Researcher: The target is an (S)-ureidoglycine aminohydrolase cupin domain-containing protein from Burkholderiales.

Target sequence: MSKLIRIETQDLSRAKSGKPSRPISGNTTYLTLESFTASNDQLSSGVWEATAGSFRSNCAGYVEFCHILEGRCRVVDPDGTSHSFAAGDSFVLPEGFTGHWEVDERVKKVFFIAQTNSSGA

Starting nanobody, with each chain numbered sequentially: EVQLVESGGGVVQPGGSLRLSCAASGFAFSDYQMSWVRQAPGKGPEWVSRISKDGKYTYYADSVKGRFTISRDNSKNTLYLQMNSLRPEDTALYYCARWTYHDPFDISSSQGTLVTVSS

Structure prediction before any mutation:
């Protein structure tokens, strides 16, 4: 019997830590806590928190909805266009997005990721 | 520290077979989807295959469907790629990668294993 799933956003004690593999500046670290996974790992949702810094992003093989809870960041398109986001803002990273993030103040977001069956790359 | 060590590459004739292995350490292997990525000389990285965390679901690039099989053994922290009916265009450095946020084909923790398909 399926029930609604609450997204945990406050207690990150069980979150997995990581670092961007393609940093640009700063020493960004992040925490990821997945509250929901389904469809054979193709769907996931949870919370992500990152410290200030910048890093490249590659959304090959997935699309991501983001809603910012705290902090400030900019997301920069491949052509250099910069988009600023803060608490309350929402956006979508479409499949194949190859821009970068600039985290200005420790940012926390809720995400929903849908992996696709298309070839990444 | 995350480590991914590939092995099993070599020189093989067209139509031949090779089985690649990837030994993983430094992370909870069964918590991650895994991929194979290849890079041919002078070209960018190309995604080859992906496998779900429990190993039950597999996905392939069109160029390898029907010829390559990805699998994993979570009790041994090992990822595999069985490559059959190899072609010269399969010549590449093959990397295993774990799927991560923003870097779904991250090969920074691996050295790769060279596969050369030639007569």
């Amino acid at each position: 019997m399926s029930k609604l799933i609450r997204i945990e956003t406050q207690d990150l004690s069980r979150a997995k830590s990581g670092k961007p593999s393609r940093p640009i500046s700063g020493n960004t670290t992040y925490l990821t806590l997945e509250s929901f996974t389904a469809s054979n790992d193709q769907l996931s949702s949870g919370v992500w928190e990152a410290t200030a810094g910048s890093f490249r992003s590659n959304c090959a093989g997935y699309v991501e909805f983001c809603h910012i809870l705290e902090g400030r960041c900019r997301v920069v398109d491949p052509d250099g266009t910069s988009h600023s986001f803060a608490a309350g803002d929402s956006f979508v990273l479409p499949e194949g997005f190859t821009g970068h993030w600039e985290v200005d103040e420790r940012v926390k977001k809720v995400f929903f990721i849908a992996q696709t069956n298309s070839s990444g790359a | 520290e995350v480590q991914l060590v590939e092995s099993g590459g070599g020189v093989v004739q067209p139509g031949g077979s090779l089985r690649l292995s990837c030994a993983a350490s430094g992370f909870a292997f069964s918590d991650y989807q895994m991929s194979w990525v290849r890079q041919a000389p002078g070209k960018g990285p190309e995604w080859v295959s992906r496998i779900s965390k429990d190993g039950k679901y597999t996905y392939y690039a069109d160029s390898v469907k029907g010829r390559f099989t990805i699998s994993r053994d979570n009790s041994k922290n090992t990822l595999y790629l069985q490559m059959n009916s190899l072609r010269p265009e399969d010549t590449a450095l093959y990397y295993c990668a774990r799927w991560t946020y923003h870097d779904p084909f991250d090969i920074s923790s691996s050295q790769g294993t060279l596969v050369t398909v030639s007569s």

Modeller: All structures and binding outcomes here are computed, and none has been measured.

Researcher: The first round is H102V. The binder's His102 rests against target Phe55, Ser57 and Trp101, with hydrogen bonds to Ser57 and, through its backbone, Asn58 and Tyr62. Does the variant lose affinity?

Modeller: Yes, predicted affinity falls, so the starting design stays the baseline. No reliable pose emerges. Valine probably cannot replace the ring's packing and polar contacts.

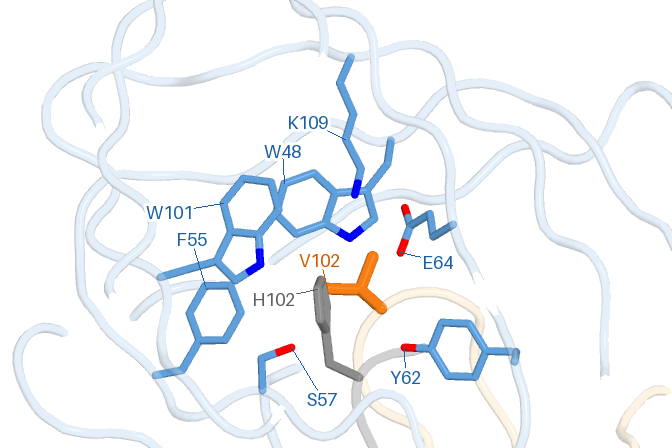
H102V near target Phe55, Ser57 and Trp101, with the old side chain gray, the new one orange and target residues blue. These views use one predicted model apiece and draw its polar contacts as dashes; some don't hold up in repeat predictions, and the text doesn't count them.

Researcher: In the binder, Gln33 hydrogen-bonds to target Asp41 and Gln115, while Tyr101 lies against target Trp48 and Ile113 and bonds to Glu64 and Lys109. Does Q33F+Y101V improve binding?

Modeller: No, predicted binding stays about the same, and neither mutation is kept. The binder shifts, with Phe33 touching target Asn40, Asp41 and Gln115, and Val101 touching Glu34 and Phe111. New contacts may offset lost salt bridges to target Lys16 and Glu34.

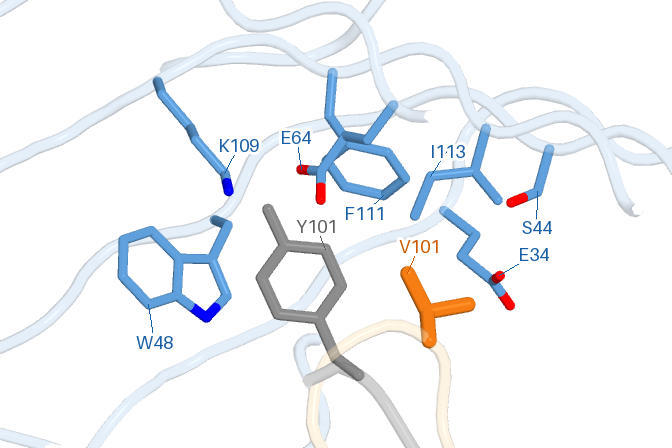
Y101V among target Glu34, Trp48, Glu64 and Phe111.

Researcher: The binder's Trp99 sits against target Tyr62, Ile113 and Gln115. Is binding lost with W99H?

Modeller: Yes, modelled binding declines, and the binder's placement becomes uncertain. The smaller, more polar ring probably covers this largely hydrophobic patch poorly.

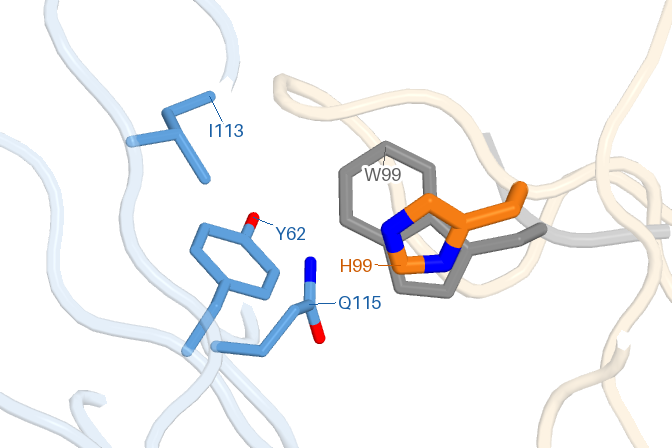
W99H beside target Tyr62, Ile113 and Gln115.

Researcher: H102W+F105Q replaces the histidine beside target Phe55 and Ser57, and a phenylalanine touching target Ala60. Does this variant lose affinity?

Modeller: No, predicted affinity is roughly preserved, and the baseline stands. In a shifted pose, Trp102 meets target Gly18 and Tyr30, and Gln105 hydrogen-bonds to Ala60's backbone. The larger ring may compensate by finding another surface.

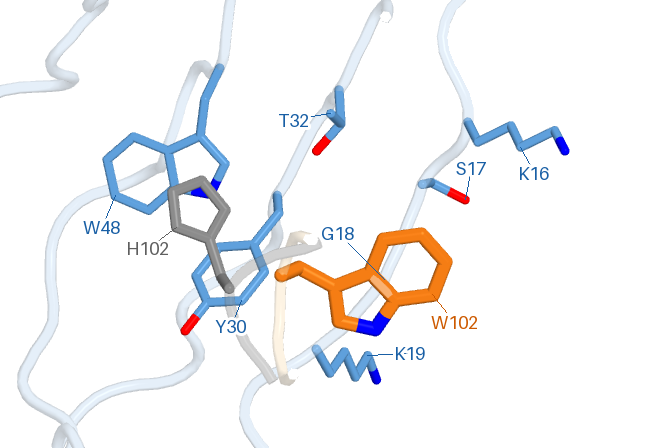
H102W near target Gly18 and Tyr30, with the old binder laid onto the new pose.

Researcher: Binder Tyr57 hydrogen-bonds to target Asn40, while binder Asp103 bonds to target Ser21 and forms a salt bridge with Arg22. Does Y57D+D103E bind better?

Modeller: No, it is predicted to bind worse, with no dependable pose. Losing the aromatic ring or lengthening the acid could each be responsible.

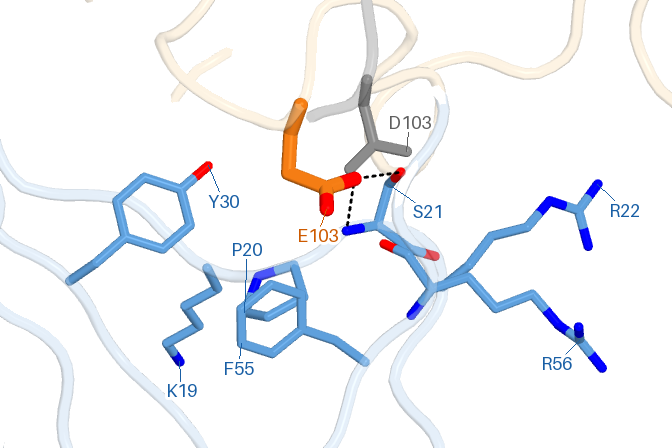
D103E beside target Ser21 and Arg22.

Researcher: Is binding lost with H102R, which replaces the ring lying against target Phe55, Ser57 and Trp101?

Modeller: Yes, computed binding declines, and the new contacts are unresolved. A long, charged side chain may suit this partly aromatic site less well than a flat ring.

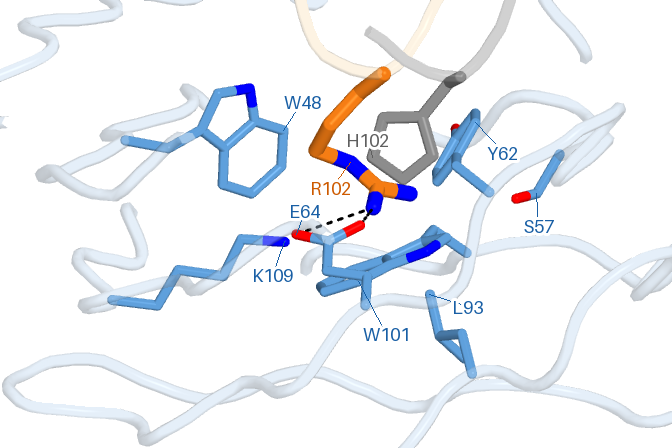
H102R among target Ser57, Tyr62 and Trp101.

Researcher: Q33N shortens the amide that hydrogen-bonds to target Gln115 and the backbone of Asp41. Does it cost affinity?

Modeller: Yes, predicted affinity drops. The complex is too uncertain to read, but asparagine may be too short to reach both partners.

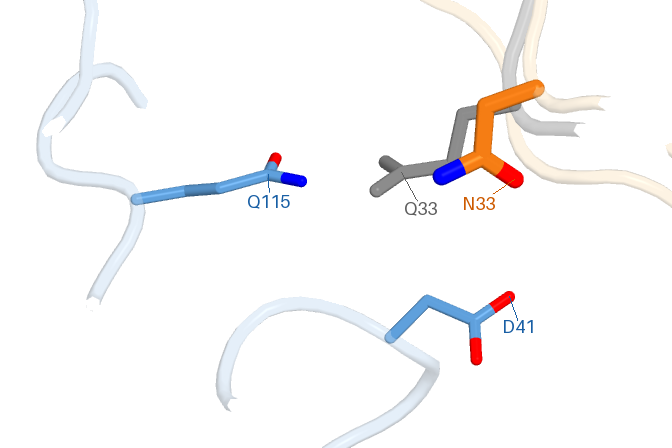
Q33N with target Asp41 and Gln115.

Researcher: Binder Arg50 hydrogen-bonds to target Gln115, and Trp99 covers target Tyr62, Ile113 and Gln115. Does R50H+W99S help?

Modeller: No, binding is expected to be weaker, and no clear pose emerges. Given W99H, losing tryptophan is a plausible cause, though this pair does not isolate it.

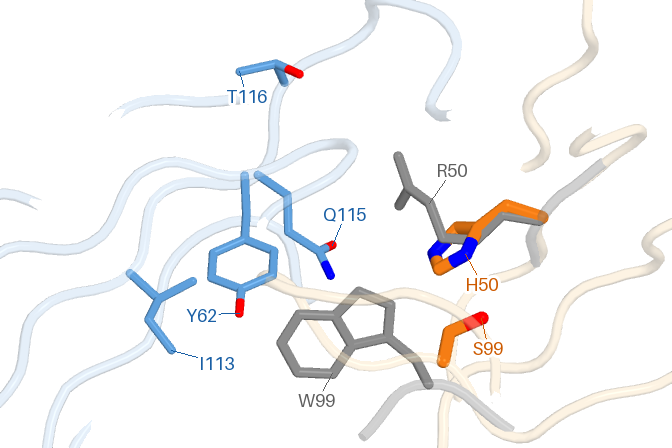
R50H+W99S near target Tyr62, Ile113 and Gln115, with the variant laid onto the earlier pose.

Researcher: R50Q alone replaces the arginine bonded to target Gln115. Is binding lost?

Modeller: No, it is roughly preserved in the prediction, and the baseline stays. Gln50 also hydrogen-bonds to Gln115, suggesting that this contact needs no positive charge.

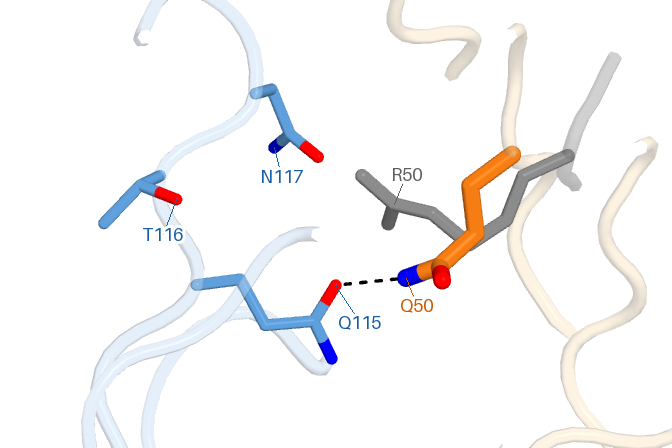
R50Q beside target Gln115, Thr116 and Asn117.

Researcher: Binder Pro104 touches target Asn58 and Tyr62, and Phe105 touches target Ala60. Does P104N+F105M lose affinity?

Modeller: No, modelled affinity is similar, and the pair is not kept. The binder repositions: Asn104 bonds to target Asn58's backbone, while Met105 contacts target Ser21, Arg22 and Asn58. Binder Lys53 trades its salt bridge with target Glu34 for one with Asp41. Gains and losses seem to balance.

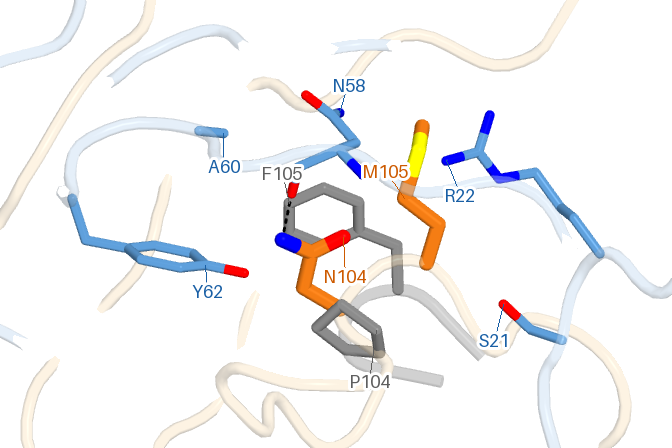
P104N+F105M near target Ser21, Arg22 and Asn58, with the old binder laid onto the new pose.

Researcher: Binder Ser108 only grazes target Ser21. Does S108D make it bind better?

Modeller: No, predicted binding is worse, with no trustworthy pose. So marginal a contact does not explain the loss.

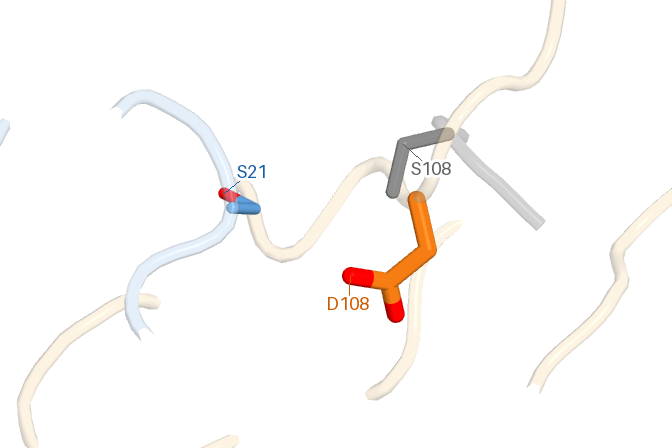
S108D near target Ser21.

Researcher: Y101K replaces the tyrosine that meets target Trp48 and Ile113 and bonds to Glu64 and Lys109. Is binding lost?

Modeller: Yes, computed binding declines, and the binder cannot be placed reliably. Lysine could in principle pair with Glu64, but its charge may be unwelcome beside Lys109 and the hydrophobic residues.

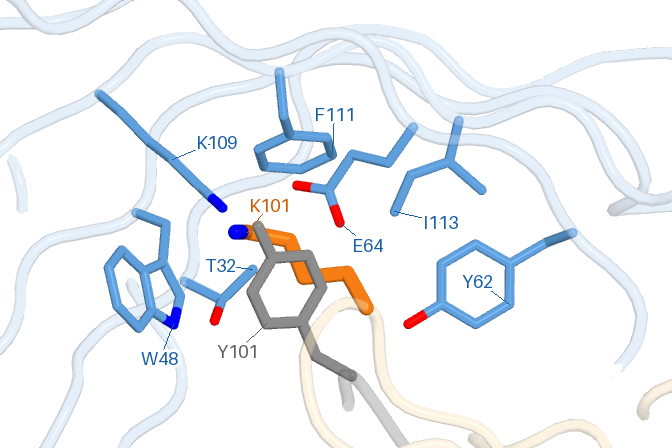
Y101K among target Trp48, Glu64, Lys109 and Ile113.

Researcher: Binder Lys53 forms a salt bridge with target Glu34 and contacts Asp41, while binder Thr100 has no steady partner. Does K53R+T100V lose affinity?

Modeller: No, it gains a great deal of predicted affinity and becomes the baseline. Arg53 keeps its backbone hydrogen bond to Asp41 and now forms its salt bridge there, while Val100 just brushes target Tyr30. Binder Arg50 switches its hydrogen bond from target Gln115 to Gln42. Arginine's broad charged group may suit this acidic patch, but either mutation could contribute.

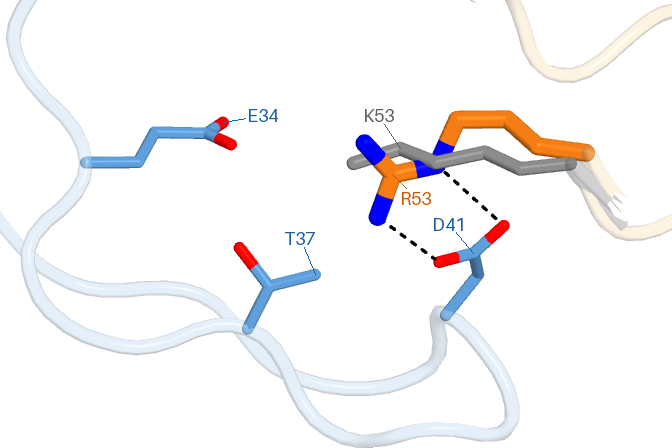
K53R beside target Glu34, Thr37 and Asp41.

Researcher: In this baseline, Tyr59 bonds to target Asn40's backbone and touches Gln42 and Asn117, while Asp103 holds target Ser21 and Arg22. Does Y59S+D103H improve binding?

Modeller: No, modelled binding is far worse, with no settled pose. The pair removes both an aromatic surface and the charge facing Arg22, and either might matter.

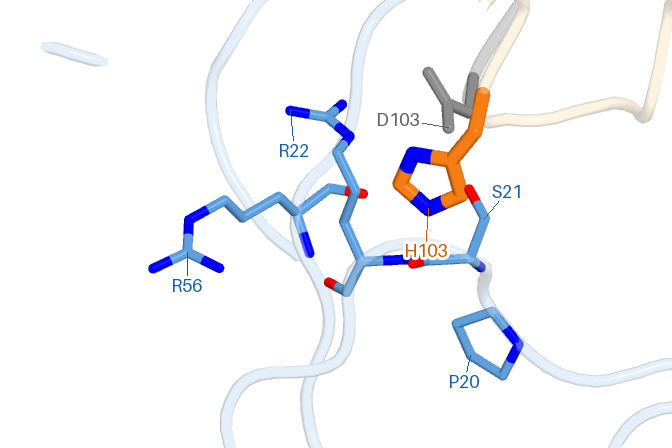
D103H near target Ser21 and Arg22, with the variant laid onto the earlier pose.

Researcher: D103L changes only the aspartate paired with target Ser21 and Arg22. Is binding lost?

Modeller: Yes, predicted binding declines sharply. The new contacts are uncertain, but leucine is similar in size and can form neither the salt bridge nor side-chain hydrogen bonds, which suggests that those interactions matter.

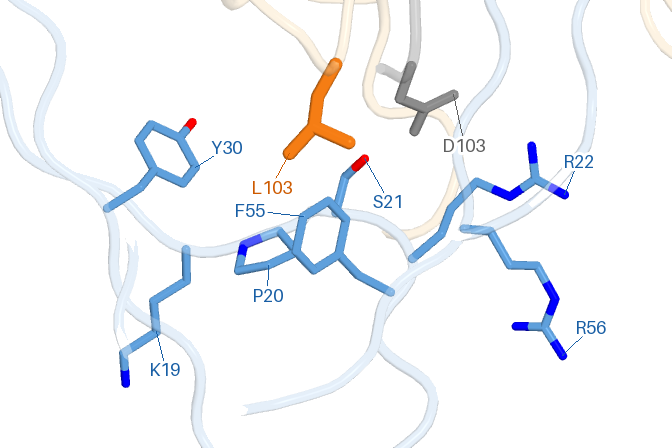
D103L beside target Ser21, Arg22 and Arg56.

Researcher: Binder Arg50 now bonds to target Gln42 and touches Gln115, and Tyr101 still meets target Trp48, Glu64, Lys109 and Ile113. Does R50H+Y101I lose affinity?

Modeller: No, expected affinity is about the same, leaving the baseline unchanged. His50 hardly reaches Gln115, while Ile101 stays against Trp48 and Ile113. Hydrophobic packing may suffice there, perhaps helped by regained hydrogen bonds from binder Gln33 and Tyr57.

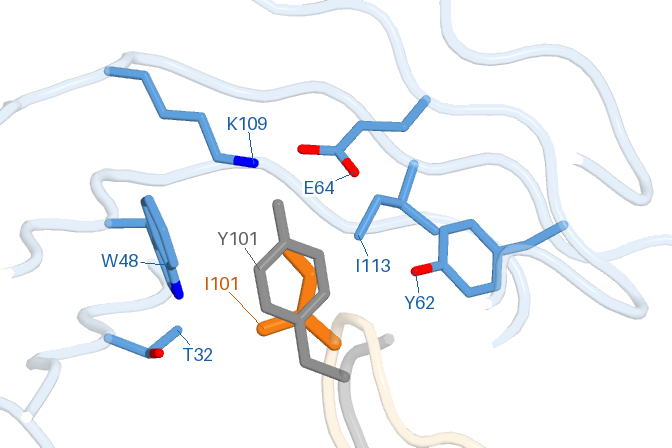
Y101I among target Trp48, Glu64, Lys109 and Ile113.

Researcher: Binder Arg53 engages target Asp41 through packing, a backbone hydrogen bond and a salt bridge. Does R53T bind better?

Modeller: No, it is predicted to bind far worse, without a credible pose. Short, neutral threonine cannot make the salt bridge, so a long, positive side chain appears important.

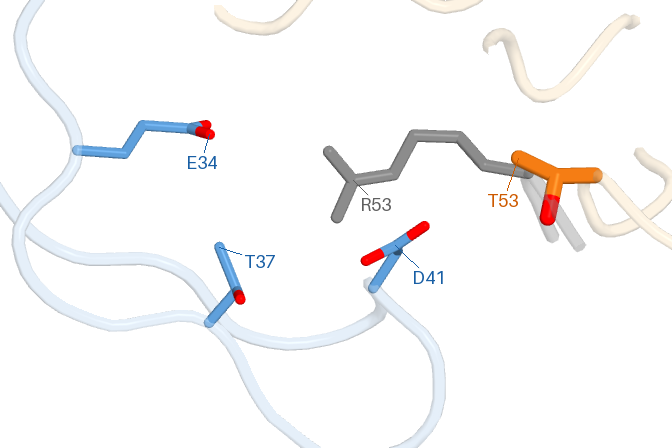
R53T beside target Glu34, Thr37 and Asp41.

Researcher: Binder Gln33 lies against target Asp41 and bonds to its backbone. Is binding lost with Q33Y?

Modeller: Yes, computed binding falls steeply. Tyr33 bonds to the backbones of target Asp41 and Gln42 and touches Gln115, but binder Arg50 loses its bond to Gln42, Ser52 its packing against Asp41, and Arg53 its backbone bond there. Tyrosine seems to gain contacts at its neighbours' expense.

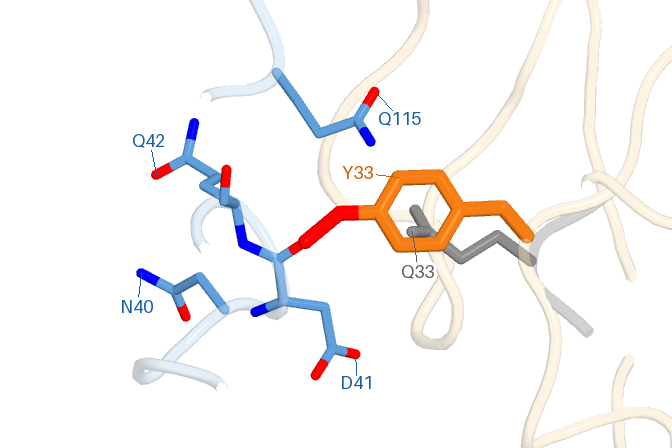
Q33Y among target Asn40, Asp41, Gln42 and Gln115.

Researcher: Binder Asp106 now only skims target Ser21. Does D106Q lose affinity?

Modeller: No, it gains predicted affinity and becomes the baseline. Gln106 also makes only glancing contact with Ser21, so the contacts leave the gain unexplained.

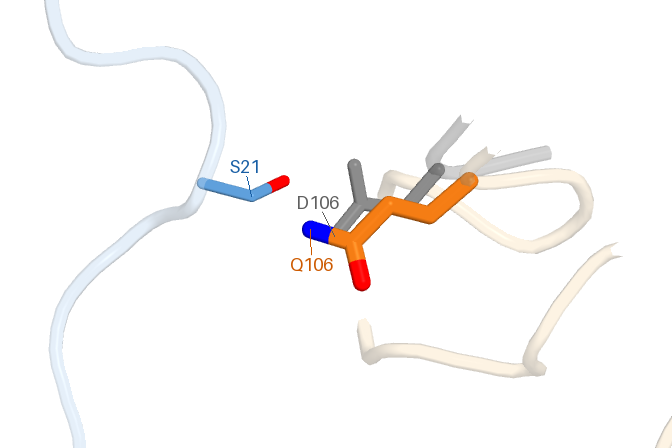
D106Q near target Ser21.

Researcher: Which design is best overall?

Modeller: The one carrying K53R+T100V+D106Q. Its interface is confidently modelled, and it is predicted to bind far better than the start.

Final sequence: EVQLVESGGGVVQPGGSLRLSCAASGFAFSDYQMSWVRQAPGKGPEWVSRISRDGKYTYYADSVKGRFTISRDNSKNTLYLQMNSLRPEDTALYYCARWVYHDPFQISSSQGTLVTVSS

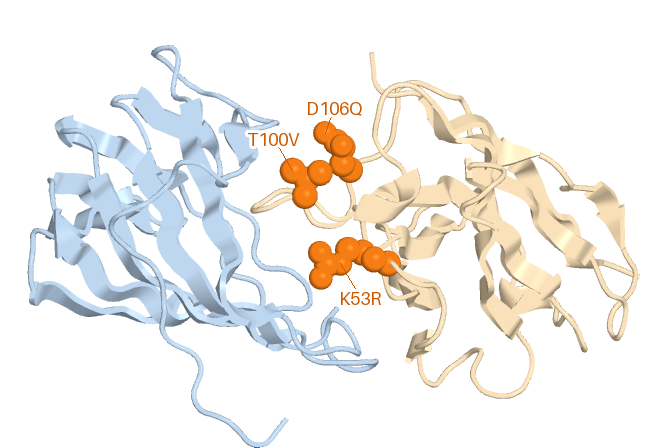
The final complex, with the target pale blue, the binder pale orange and the side chains of K53R+T100V+D106Q as orange spheres.

Researcher: What does this target want from a binder?

Modeller: The predictions favor complementary charges: binder Arg53 facing target Asp41 and, in the final model, Glu34, and binder Asp103 facing target Arg22. They also favor a large aromatic, Trp99, over target Tyr62 and Ile113, the polar ring of His102 beside target Phe55 and Ser57, and Gln33 reaching target Asp41's backbone. Binder Val100 and Gln106 belong to the best design, though their roles are unclear.

Binder position 50 tolerates glutamine. Within paired mutations, position 101 accepts hydrophobic valine or isoleucine, and positions 104 and 105 can vary, with a change of pose.

The predictions argue against uncharged replacements at binder positions 53 and 103, smaller residues at 99, lysine at 101, valine or arginine at 102, asparagine or tyrosine at 33, and aspartate at 108.